# Substitutions in a nanobody against UPF0102 protein DDZ73_16365

The target is UPF0102 protein DDZ73_16365 from Pseudomonadota.

Target sequence: MKRRPPGSHHWSEDIAAEFLQRQGLVLLLRNYRSRTGEIDLIMIDGQTLVFIEVKQRRDSQFGRPEEAVSRAKQAKLRRTAASYLQRHDRLQSRPCRFDVVAITGSPHAPDCRWIQNAFH

Starting nanobody (VHH), numbered sequentially along the chain: EVQLVESGGGLVQPGGSLTLSCAASGSLSDILFVAWYRQAPGKKRELVAGIDSAGNTAYMDSVKGRFTISRDNAKNSVYLQMNSLRAEDTAVYYCAAIPFSSLRPTYWGQGTLVTVSS

Modelled complex:
């Protein structure tokens, strides 16, 4: 159950969006929702449409697979991305990918790990 | 090719409201995303709000709940309703469009100044 109104987001999503924009990606949407789920960020990297899951992790030193997205979440993200693409016929022929940005630390000193093509 | 003209800026007191308009010189049918950016003196230009061709919207955190972006396809216009204005909202506001052909901000307006001051 979400604690915030629709359209709100955690500070880590702001950090991830800013980080990716510095890498040259163009931000389109935050917190896109459909009947099938939600996507934290939708961005463009050159000619590629990028669907991004932002994960806040406790400690990157554990080496834990918290950056990995479960099969159930992957399926939800794929269905939600398909819903977005159905509304934009002209994007359906473009390459797309799913990325993960893992955030640790604080809003003042965040550490970002960007995992491109995290799943298919 | 699309030309964008912003209007609606001005001087307003804290807590006041303004509506910015972005009028396009033609159909927005080839435009994926229209966004408002702002640039305050000494700061980098930042994305404030945007709306895609399907009507999905995005907002920077500091303006959520105060600003509303909308699109009127019949008038080829995009609007930014700004409520509960604060001094930190003072900036030149720019409308920009991302066409499907380039997938990057390609068309820019001239900017409209918003000043929030007592």
């Amino acid at each position: 159950m979400k604690r915030r109104p629709p359209g709100s987001h955690h500070w880590s999503e702001d950090i991830a969006a800013e980080f990716l924009q510095r890498q040259g990606l163009v931000l389109l949407l935050r917190n896109y929702r459909s009947r099938t789920g939600e996507i934290d960020l939708i961005m463009i990297d050159g000619q590629t449409l990028v669907f991004i899951e932002v994960k806040q992790r406790r400690d990157s030193q554990f080496g834990r697979p918290e950056e990995a997205v479960s099969r159930a979440k992957q399926a939800k993200l794929r269905r939600t991305a398909a819903s977005y693409l159905q509304r934009h016929d002209r994007l359906q022929s473009r390459p797309c990918r799913f990325d993960v940005v893992a955030i640790t630390g604080s809003p003042h000193a965040p550490d970002c790990r960007w995992i491109q093509n995290a799943f298919h | 090719e699309v030309q964008l003209v912003e209007s609606g800026g001005g001087l307003v007191q804290p807590g006041g409201s303004l509506t910015l308009s972005c009028a396009a010189s033609g159909s927005l049918s080839d435009i994926l995303f229209v966004a408002w950016y702002r640039q305050a003196p000494g700061k980098k230009r930042e994305l404030v709000a945007g709306i895609d061709s399907a009507g999905n919207t995005a907002y920077m955190d500091s303006v959520k709940g105060r600003f509303t972006i909308s699109r009127d396809n019949a008038k080829n216009s995009v609007y930014l309703q700004m409520n509960s204005l604060r001094a930190e909202d003072t900036a030149v506001y720019y409308c920009a469009a991302i066409p499907f052909s380039s997938l990057r901000p390609t068309y820019w307006g001239q900017g409209t100044l918003v000043t929030v001051s007592s």

All structures and outcomes here are computed, and none comes from measurement.

## Candidate 1: L32Y

The L32Y mutant shows diminished predicted binding relative to the starting design, which remains the reference. Binder L32, in CDR1, rests against target L91. The tyrosine variant cannot be placed reliably on the target, so there are no new contacts to explain the loss.

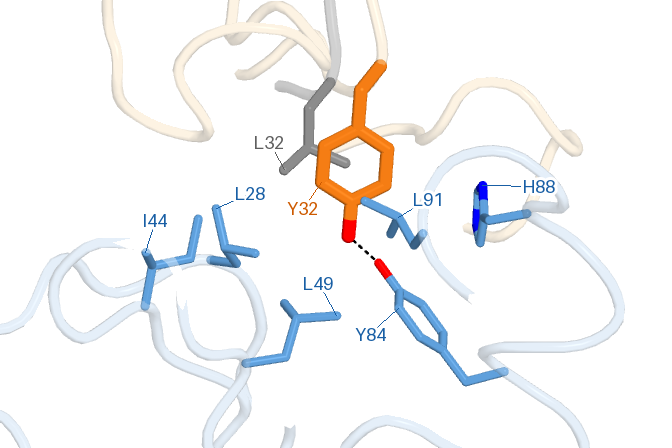
L32Y, with the old side chain in gray, the new one in orange, and target residues including L28, Y84, H88 and L91 in blue. Only one of the repeated predictions is pictured each time, with dashes for its possible hydrogen bonds; a bond that most other predictions lack is treated as absent in the text.

## Candidate 2: D30E+L32S+Y59N

With D30E+L32S+Y59N, the binder is predicted to grip the target far worse. In the reference, CDR1 residue D30 forms a salt bridge with target R90, binder L32 meets target L91, and CDR2 residue Y59 grazes target R30. The candidate has no dependable binding geometry. Serine may give up a useful hydrophobic contact, but the substitutions cannot be judged separately.

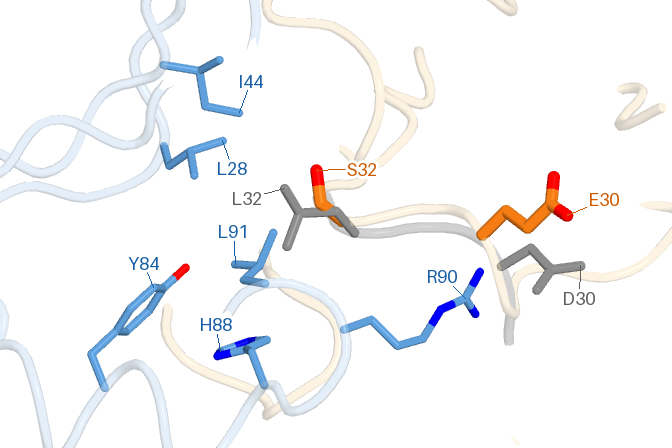
L32S and D30E overlaid on the reference pose, with target residues including R90 and L91.

## Candidate 3: V34A+A58N+R104K

With V34A+A58N+R104K, predicted binding improves, and this candidate becomes the reference. In CDR2, A58 lies against target L29. Asparagine keeps that contact and adds a hydrogen bond to the backbone of target L28, which a methyl side chain cannot make. Binder positions 34 (CDR1) and 104 (CDR3) have no persistent target contact before or after. The new bond is a plausible cause, although indirect effects of the other substitutions remain possible.

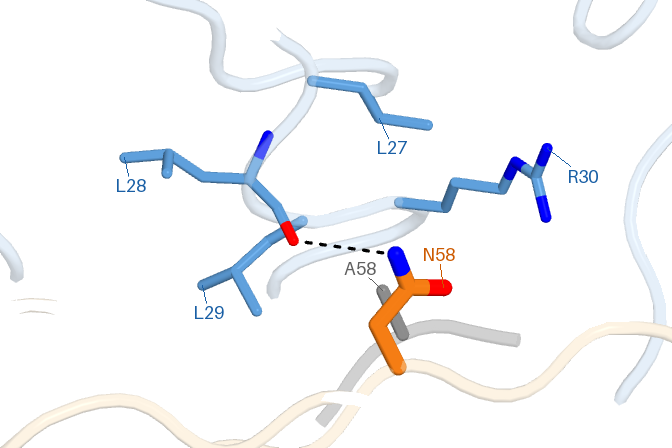
A58N beside target L27, L28, L29 and R30.

## Candidate 4: F33W+N58L+F100Q

F33W+N58L+F100Q is a large loss for predicted binding. In the reference, CDR1 residue F33 sits against target L28, and binder N58 bonds to that residue's backbone. F100, in CDR3, lies on target R90 and L91 while its backbone bonds to target R94. The candidate yields no reliable complex. Added bulk at 33, loss of the amide at 58 and loss of the ring at 100 could each contribute.

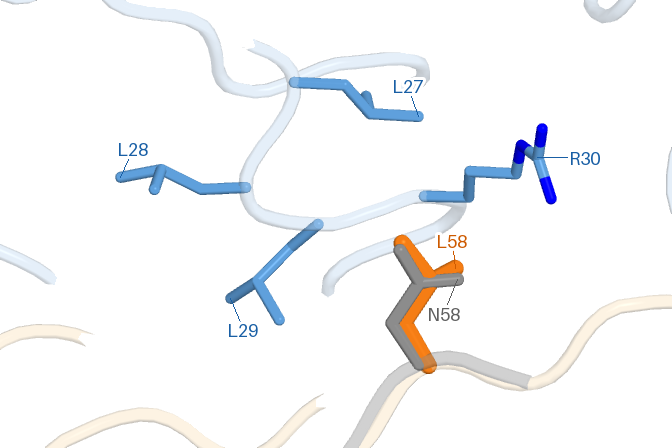
N58L overlaid on the reference pose, with target L27, L28, L29 and R30.

## Candidate 5: A54T+S101T+P105V

A54T+S101T+P105V makes predicted binding little different and is not retained. In CDR2, T54 keeps alanine's packing with target R87 and H88, but trades a backbone hydrogen bond to R87 for a bond to H88. In CDR3, position 101 stays marginal, and V105 only brushes target V26, where proline packs. Binder D61 also loses its hydrogen bond to target H9. These changes may be minor or may cancel.

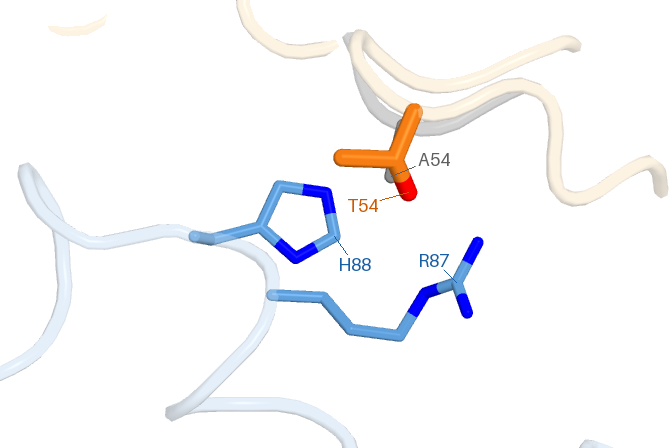
A54T beside target R87 and H88.

## Candidate 6: S101D

The S101D substitution spares predicted affinity, and the reference stands. Serine and aspartate both merely skim target Q47 and R94, so the added negative charge gains no salt bridge with the arginine. The bond from binder D61 to target H9 again disappears without evident cost, suggesting that it matters little.

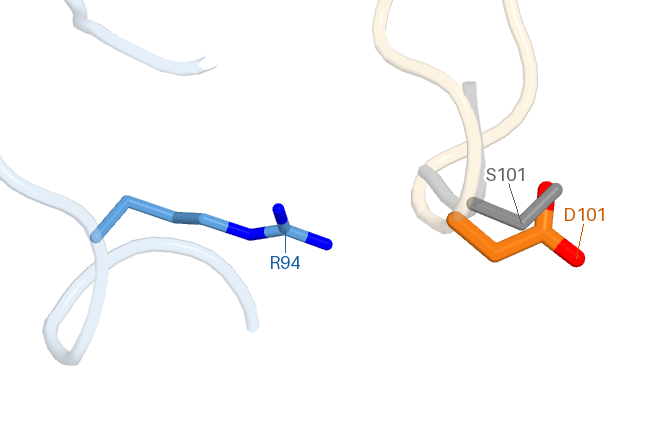
S101D beside target R94.

## Candidate 7: P105L

The P105L mutant shows enhanced predicted binding and becomes the reference. Proline touches target V26, whereas leucine has no lasting target contact. New contacts appear elsewhere in CDR3: I98 packs against target I44, the S101 backbone bonds to target R94, and S102 bonds to target Q47. Binder D61 loses its bond to target H9. Removing proline's backbone constraint may let the loop settle more closely, though valine brings no net gain in candidate 5, so the particular replacement may matter too.

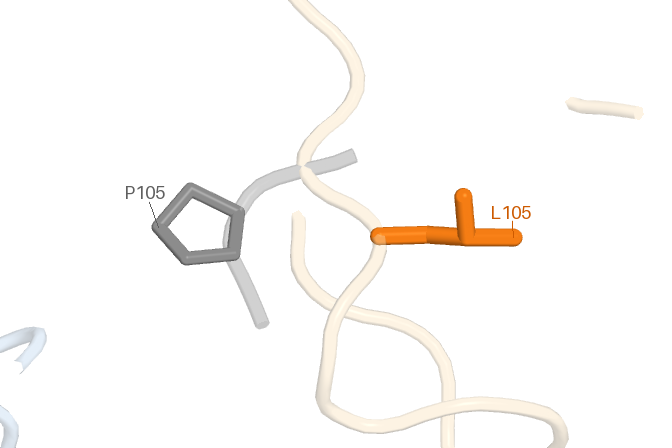
P105L with the earlier binder overlaid on the new pose, and no target residue near enough to draw.

## Candidate 8: S101T

With S101T, the modelled binder grips the target about the same, and serine is kept. Binder position 101 now bonds to target R94 through its backbone, and threonine preserves that bond. A contact made by the main chain probably explains the indifference to an extra methyl group.

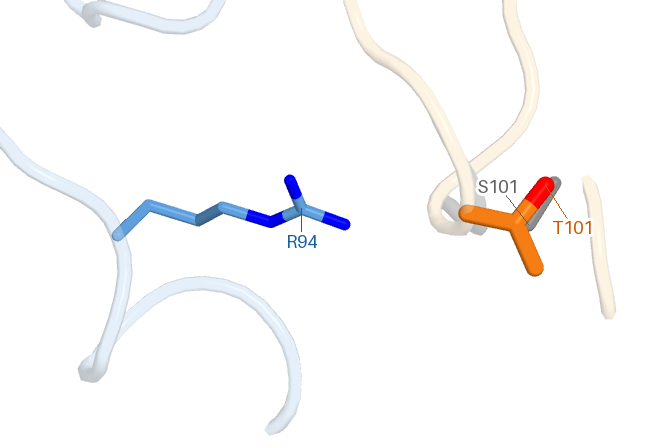
S101T beside target R94.

## Candidate 9: D30N+T57R+F100M

With D30N+T57R+F100M, predicted binding weakens sharply. Neutralizing binder D30 reduces its salt bridge with target R90 to a hydrogen bond. Binder M100 keeps the contacts with target R90 and R94 but loses target L91. In CDR2, R57 gives up threonine's faint contact with target L29, while in CDR3, K104 comes away from target Q47. The lost charge pair and aromatic packing are likely causes, but neither is isolated.

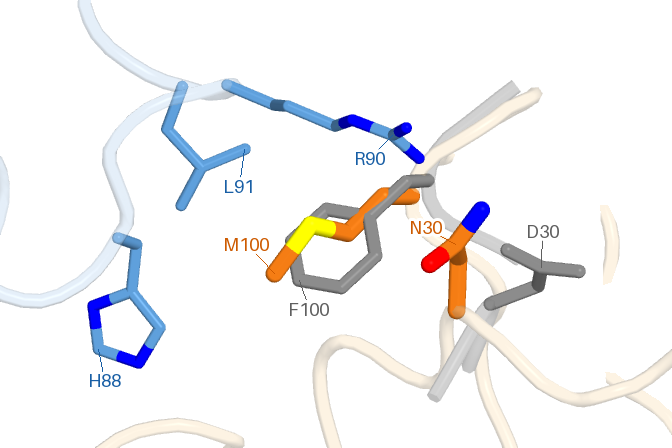
F100M and D30N with target H88, R90 and L91.

## Candidate 10: T57M+F100P+L103Y

T57M+F100P+L103Y is a major loss for computed binding. In the reference, CDR3 residue L103 nestles among target I44, Q47, L91 and R94, with a backbone hydrogen bond to Q47. The candidate's placement is too uncertain for its contacts to be read. Proline at binder position 100 removes both an aromatic ring and a backbone NH, and tyrosine may fit poorly at 103. Either could outweigh the change at the peripheral T57.

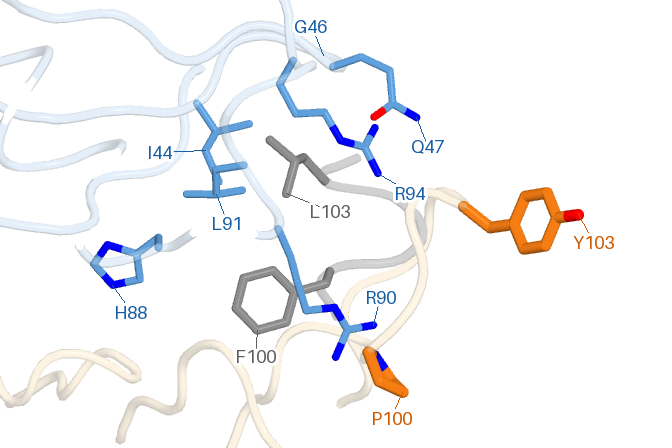
L103Y and F100P overlaid on the reference pose, with target residues including I44, Q47, R90, L91 and R94.

## Candidate 11: L103S

L103S makes predicted binding much weaker. Of leucine's contacts, serine retains only a slight touch on target Q47. Binder S102 loses its bond to target Q47, K104 leaves target G46, and N56 leaves target Y32. New contacts from binder P99 and S102 to target R94 do not compensate. A small polar side chain appears unable to fill this largely nonpolar site.

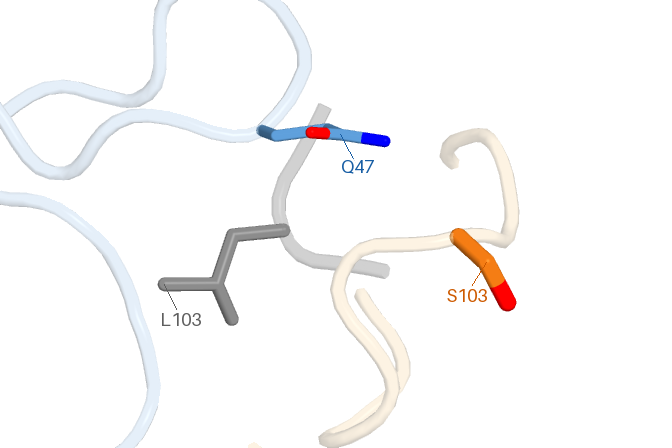
L103S and target Q47, with the earlier binder overlaid on the new pose.

## Candidate 12: N58T+K104L+L105P

The N58T+K104L+L105P combination compromises predicted affinity. Binder T58 bonds to the target backbone at R30 instead of L28, and L104 gives up lysine's packing with target G46 and Q47. The restored proline meets target V26 again, while the contacts that binder I98, S101 and S102 gain in candidate 7 disappear, though S102 now bonds to target Q47 through its backbone. This reversal supports a role for position 105 in shaping CDR3, without assigning it the whole loss.

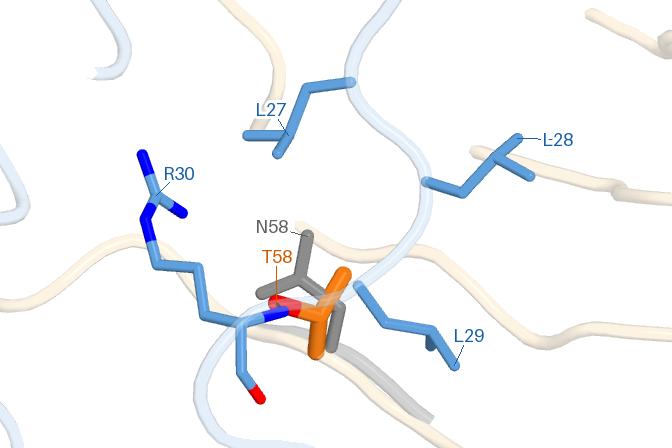
N58T beside target L27, L28, L29 and R30.

## Candidate 13: F33Y+L103G+K104F

The F33Y+L103G+K104F mutant shows greatly diminished predicted binding. Glycine all but vacates the leucine site, and binder F104 takes up contacts with target I44, G46, Q47, T48, L91 and R94. Binder Y33 adds hydrogen bonds to the target backbone at L27 and L28. However, binder S53, S101 and S102 lose their bonds to target H88, R94 and Q47, respectively. Refilling the site from the neighboring position may distort the loop.

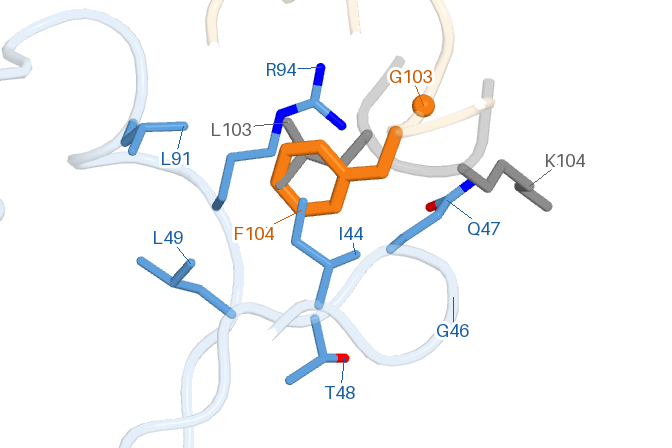
K104F and L103G with target residues including I44, Q47, L91 and R94.

## Candidate 14: L32H

With L32H, the binder is expected to grip the target worse. Histidine keeps the contact with target L91, adds packing with target H88 and hydrogen-bonds to target Y84. Binder D52 also gains packing with target H88. These added contacts do not explain the loss; one possibility is the cost of removing water from a polar imidazole ring.

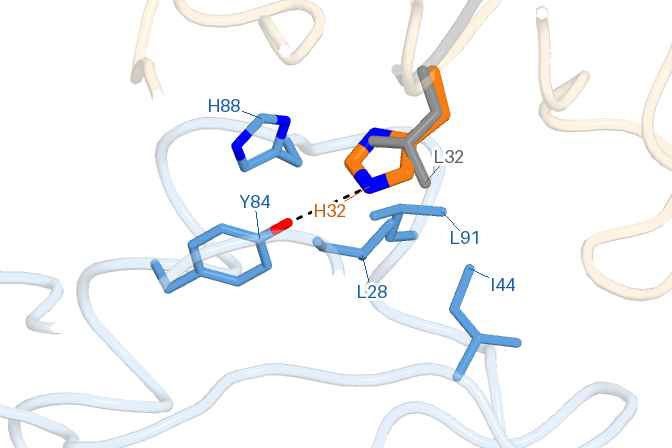
L32H with target residues including Y84, H88 and L91.

## Candidate 15: L103Y

With L103Y, modelled binding weakens greatly. Tyrosine still reaches target I44, Q47 and R94, but loses target L91 and the backbone bond to Q47. Binder S101 and S102 also lose their hydrogen bonds, and K104 leaves target G46. The larger ring seems to displace the surrounding loop, suggesting that shape matters here as well as hydrophobicity.

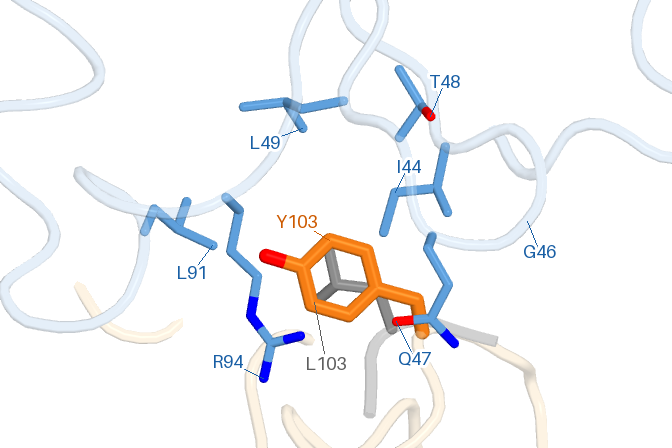
L103Y with target residues including I44, G46, Q47, L91 and R94.

## Candidate 16: F33Y

F33Y is a loss for predicted binding. The ring still lies against target L28, and tyrosine adds a hydrogen bond to that residue's backbone, but binder N58 loses its own bond there. The two binder side chains may compete for one partner, so that the hydroxyl is buried for no net gain.

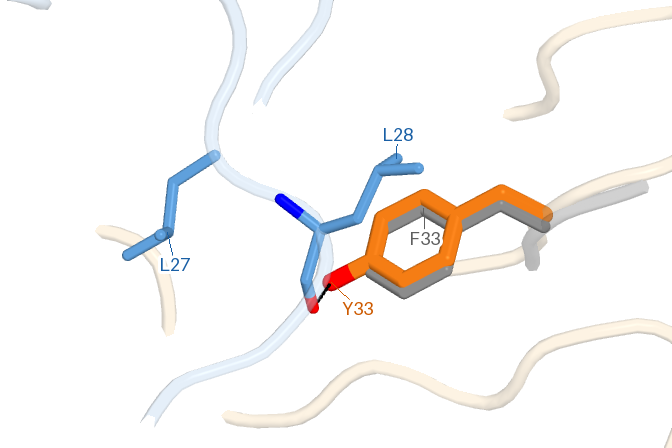
F33Y beside target L27 and L28.

## Candidate 17: L32Y+N58A+K104R

L32Y+N58A+K104R makes computed binding essentially no different, and the reference is unchanged. Binder Y32 packs with target L28, Y84, H88 and L91 and hydrogen-bonds to Y84. Meanwhile, binder A58 lacks the bond to the target L28 backbone, R104 only skims target G46, and S102 and L103 lose their hold on target Q47. Gains in CDR1 plausibly offset losses in the other loops.

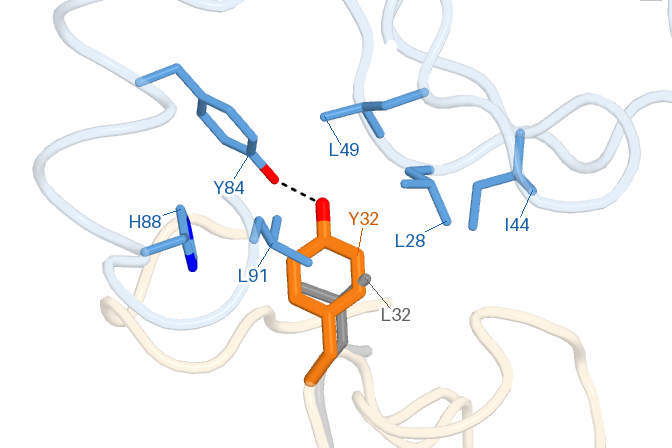
L32Y with target residues including L28, Y84, H88 and L91.

## Candidate 18: L103R

The L103R substitution severely compromises predicted affinity. Arginine keeps none of leucine's contacts, probably because a long, charged side chain suits neither the nonpolar site nor the nearby target R94. The wider interface also shifts. Binder D52 and S53 lose their bonds to target H88 and framework residue L47 leaves target L27, while binder F33 and N58 pick up target V26 and L27, respectively.

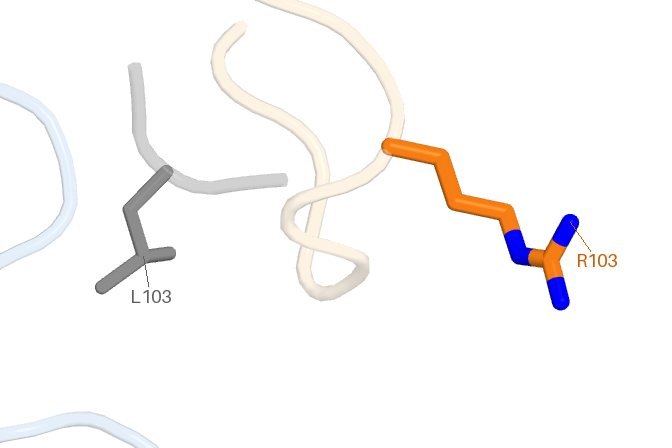
L103R with the earlier binder overlaid on the new pose, and no target residue near enough to draw.

## Candidate 19: L32Y

The L32Y mutant shows enhanced predicted binding and becomes the reference. Tyrosine keeps leucine's contact with target L91, extends to target L28 and H88, and hydrogen-bonds to target Y84. Binder D52 gains packing with target H88. Histidine makes similar contacts but lacks the one with target L28, so tyrosine's reach and larger nonpolar surface may account for the difference.

This result implies that N58A+K104R cancels the benefit in candidate 17. The same L32Y is unfavorable in candidate 1, so its value depends on the rest of the binder. Both tyrosine variants with a defined pose carry V34A and P105L, and either or both may help accommodate the ring.

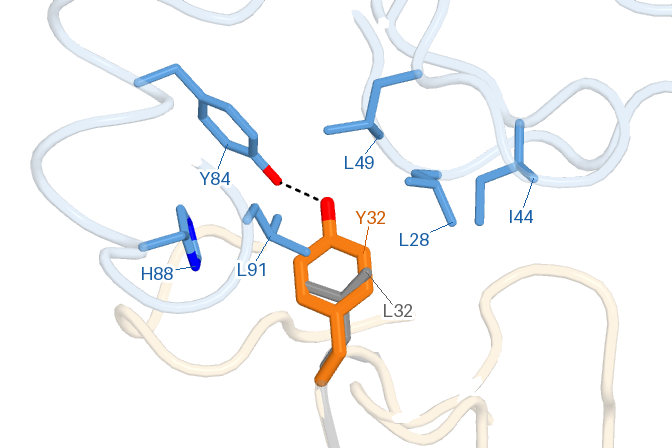
L32Y among target L28, I44, L49, Y84, H88 and L91.

## Final design: L32Y+V34A+A58N+R104K+P105L

Candidate 19 is the best design overall. Its predicted binding is far better than that of the starting nanobody, and its interface is modelled with confidence.

Final sequence: EVQLVESGGGLVQPGGSLTLSCAASGSLSDIYFAAWYRQAPGKKRELVAGIDSAGNTNYMDSVKGRFTISRDNAKNSVYLQMNSLRAEDTAVYYCAAIPFSSLKLTYWGQGTLVTVSS

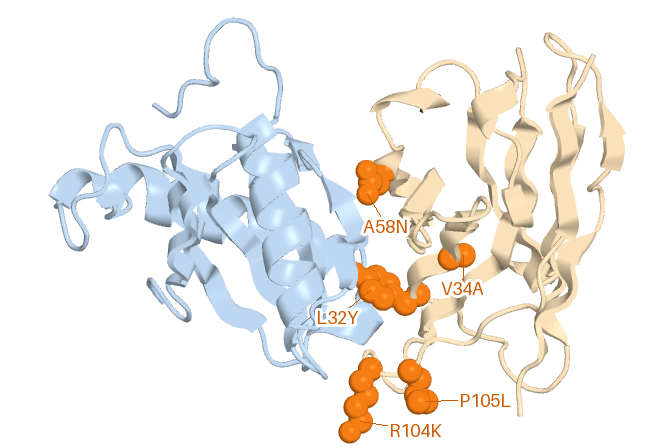
The whole final complex, with the target in pale blue, the binder in pale orange, and side chains that differ from the start as orange spheres.

## What the predictions favor

The clearest preference is for leucine at binder position 103, against target I44, Q47 and R94. Serine, tyrosine and arginine each cause a large predicted loss on their own. The surrounding CDR3 contacts from I98, S101, S102 and K104 are favored with leucine rather than proline at 105, even though that leucine makes no steady contact itself. Position 101 tolerates the threonine and aspartate tried there.

Along the target helix bearing Y84, H88, R90 and L91, the predictions favor tyrosine at binder position 32, given the other retained substitutions, and disfavor histidine. Binder D52 and S53 supply hydrogen bonds to target H88. An acidic D30 facing target R90 and an aromatic F100 on target R90 and L91 appear worth keeping, although both are changed only in combinations.

Along the target strand at L27 to L29, the favored arrangement is hydrophobic packing from binder F33 and L47, with N58 hydrogen-bonding to the target backbone. The evidence for N58 also comes from combinations, and L47 is never varied. The predictions argue against a hydroxyl at binder position 33 and, more generally, against new contacts that come at the expense of existing hydrogen bonds or the fit of L103.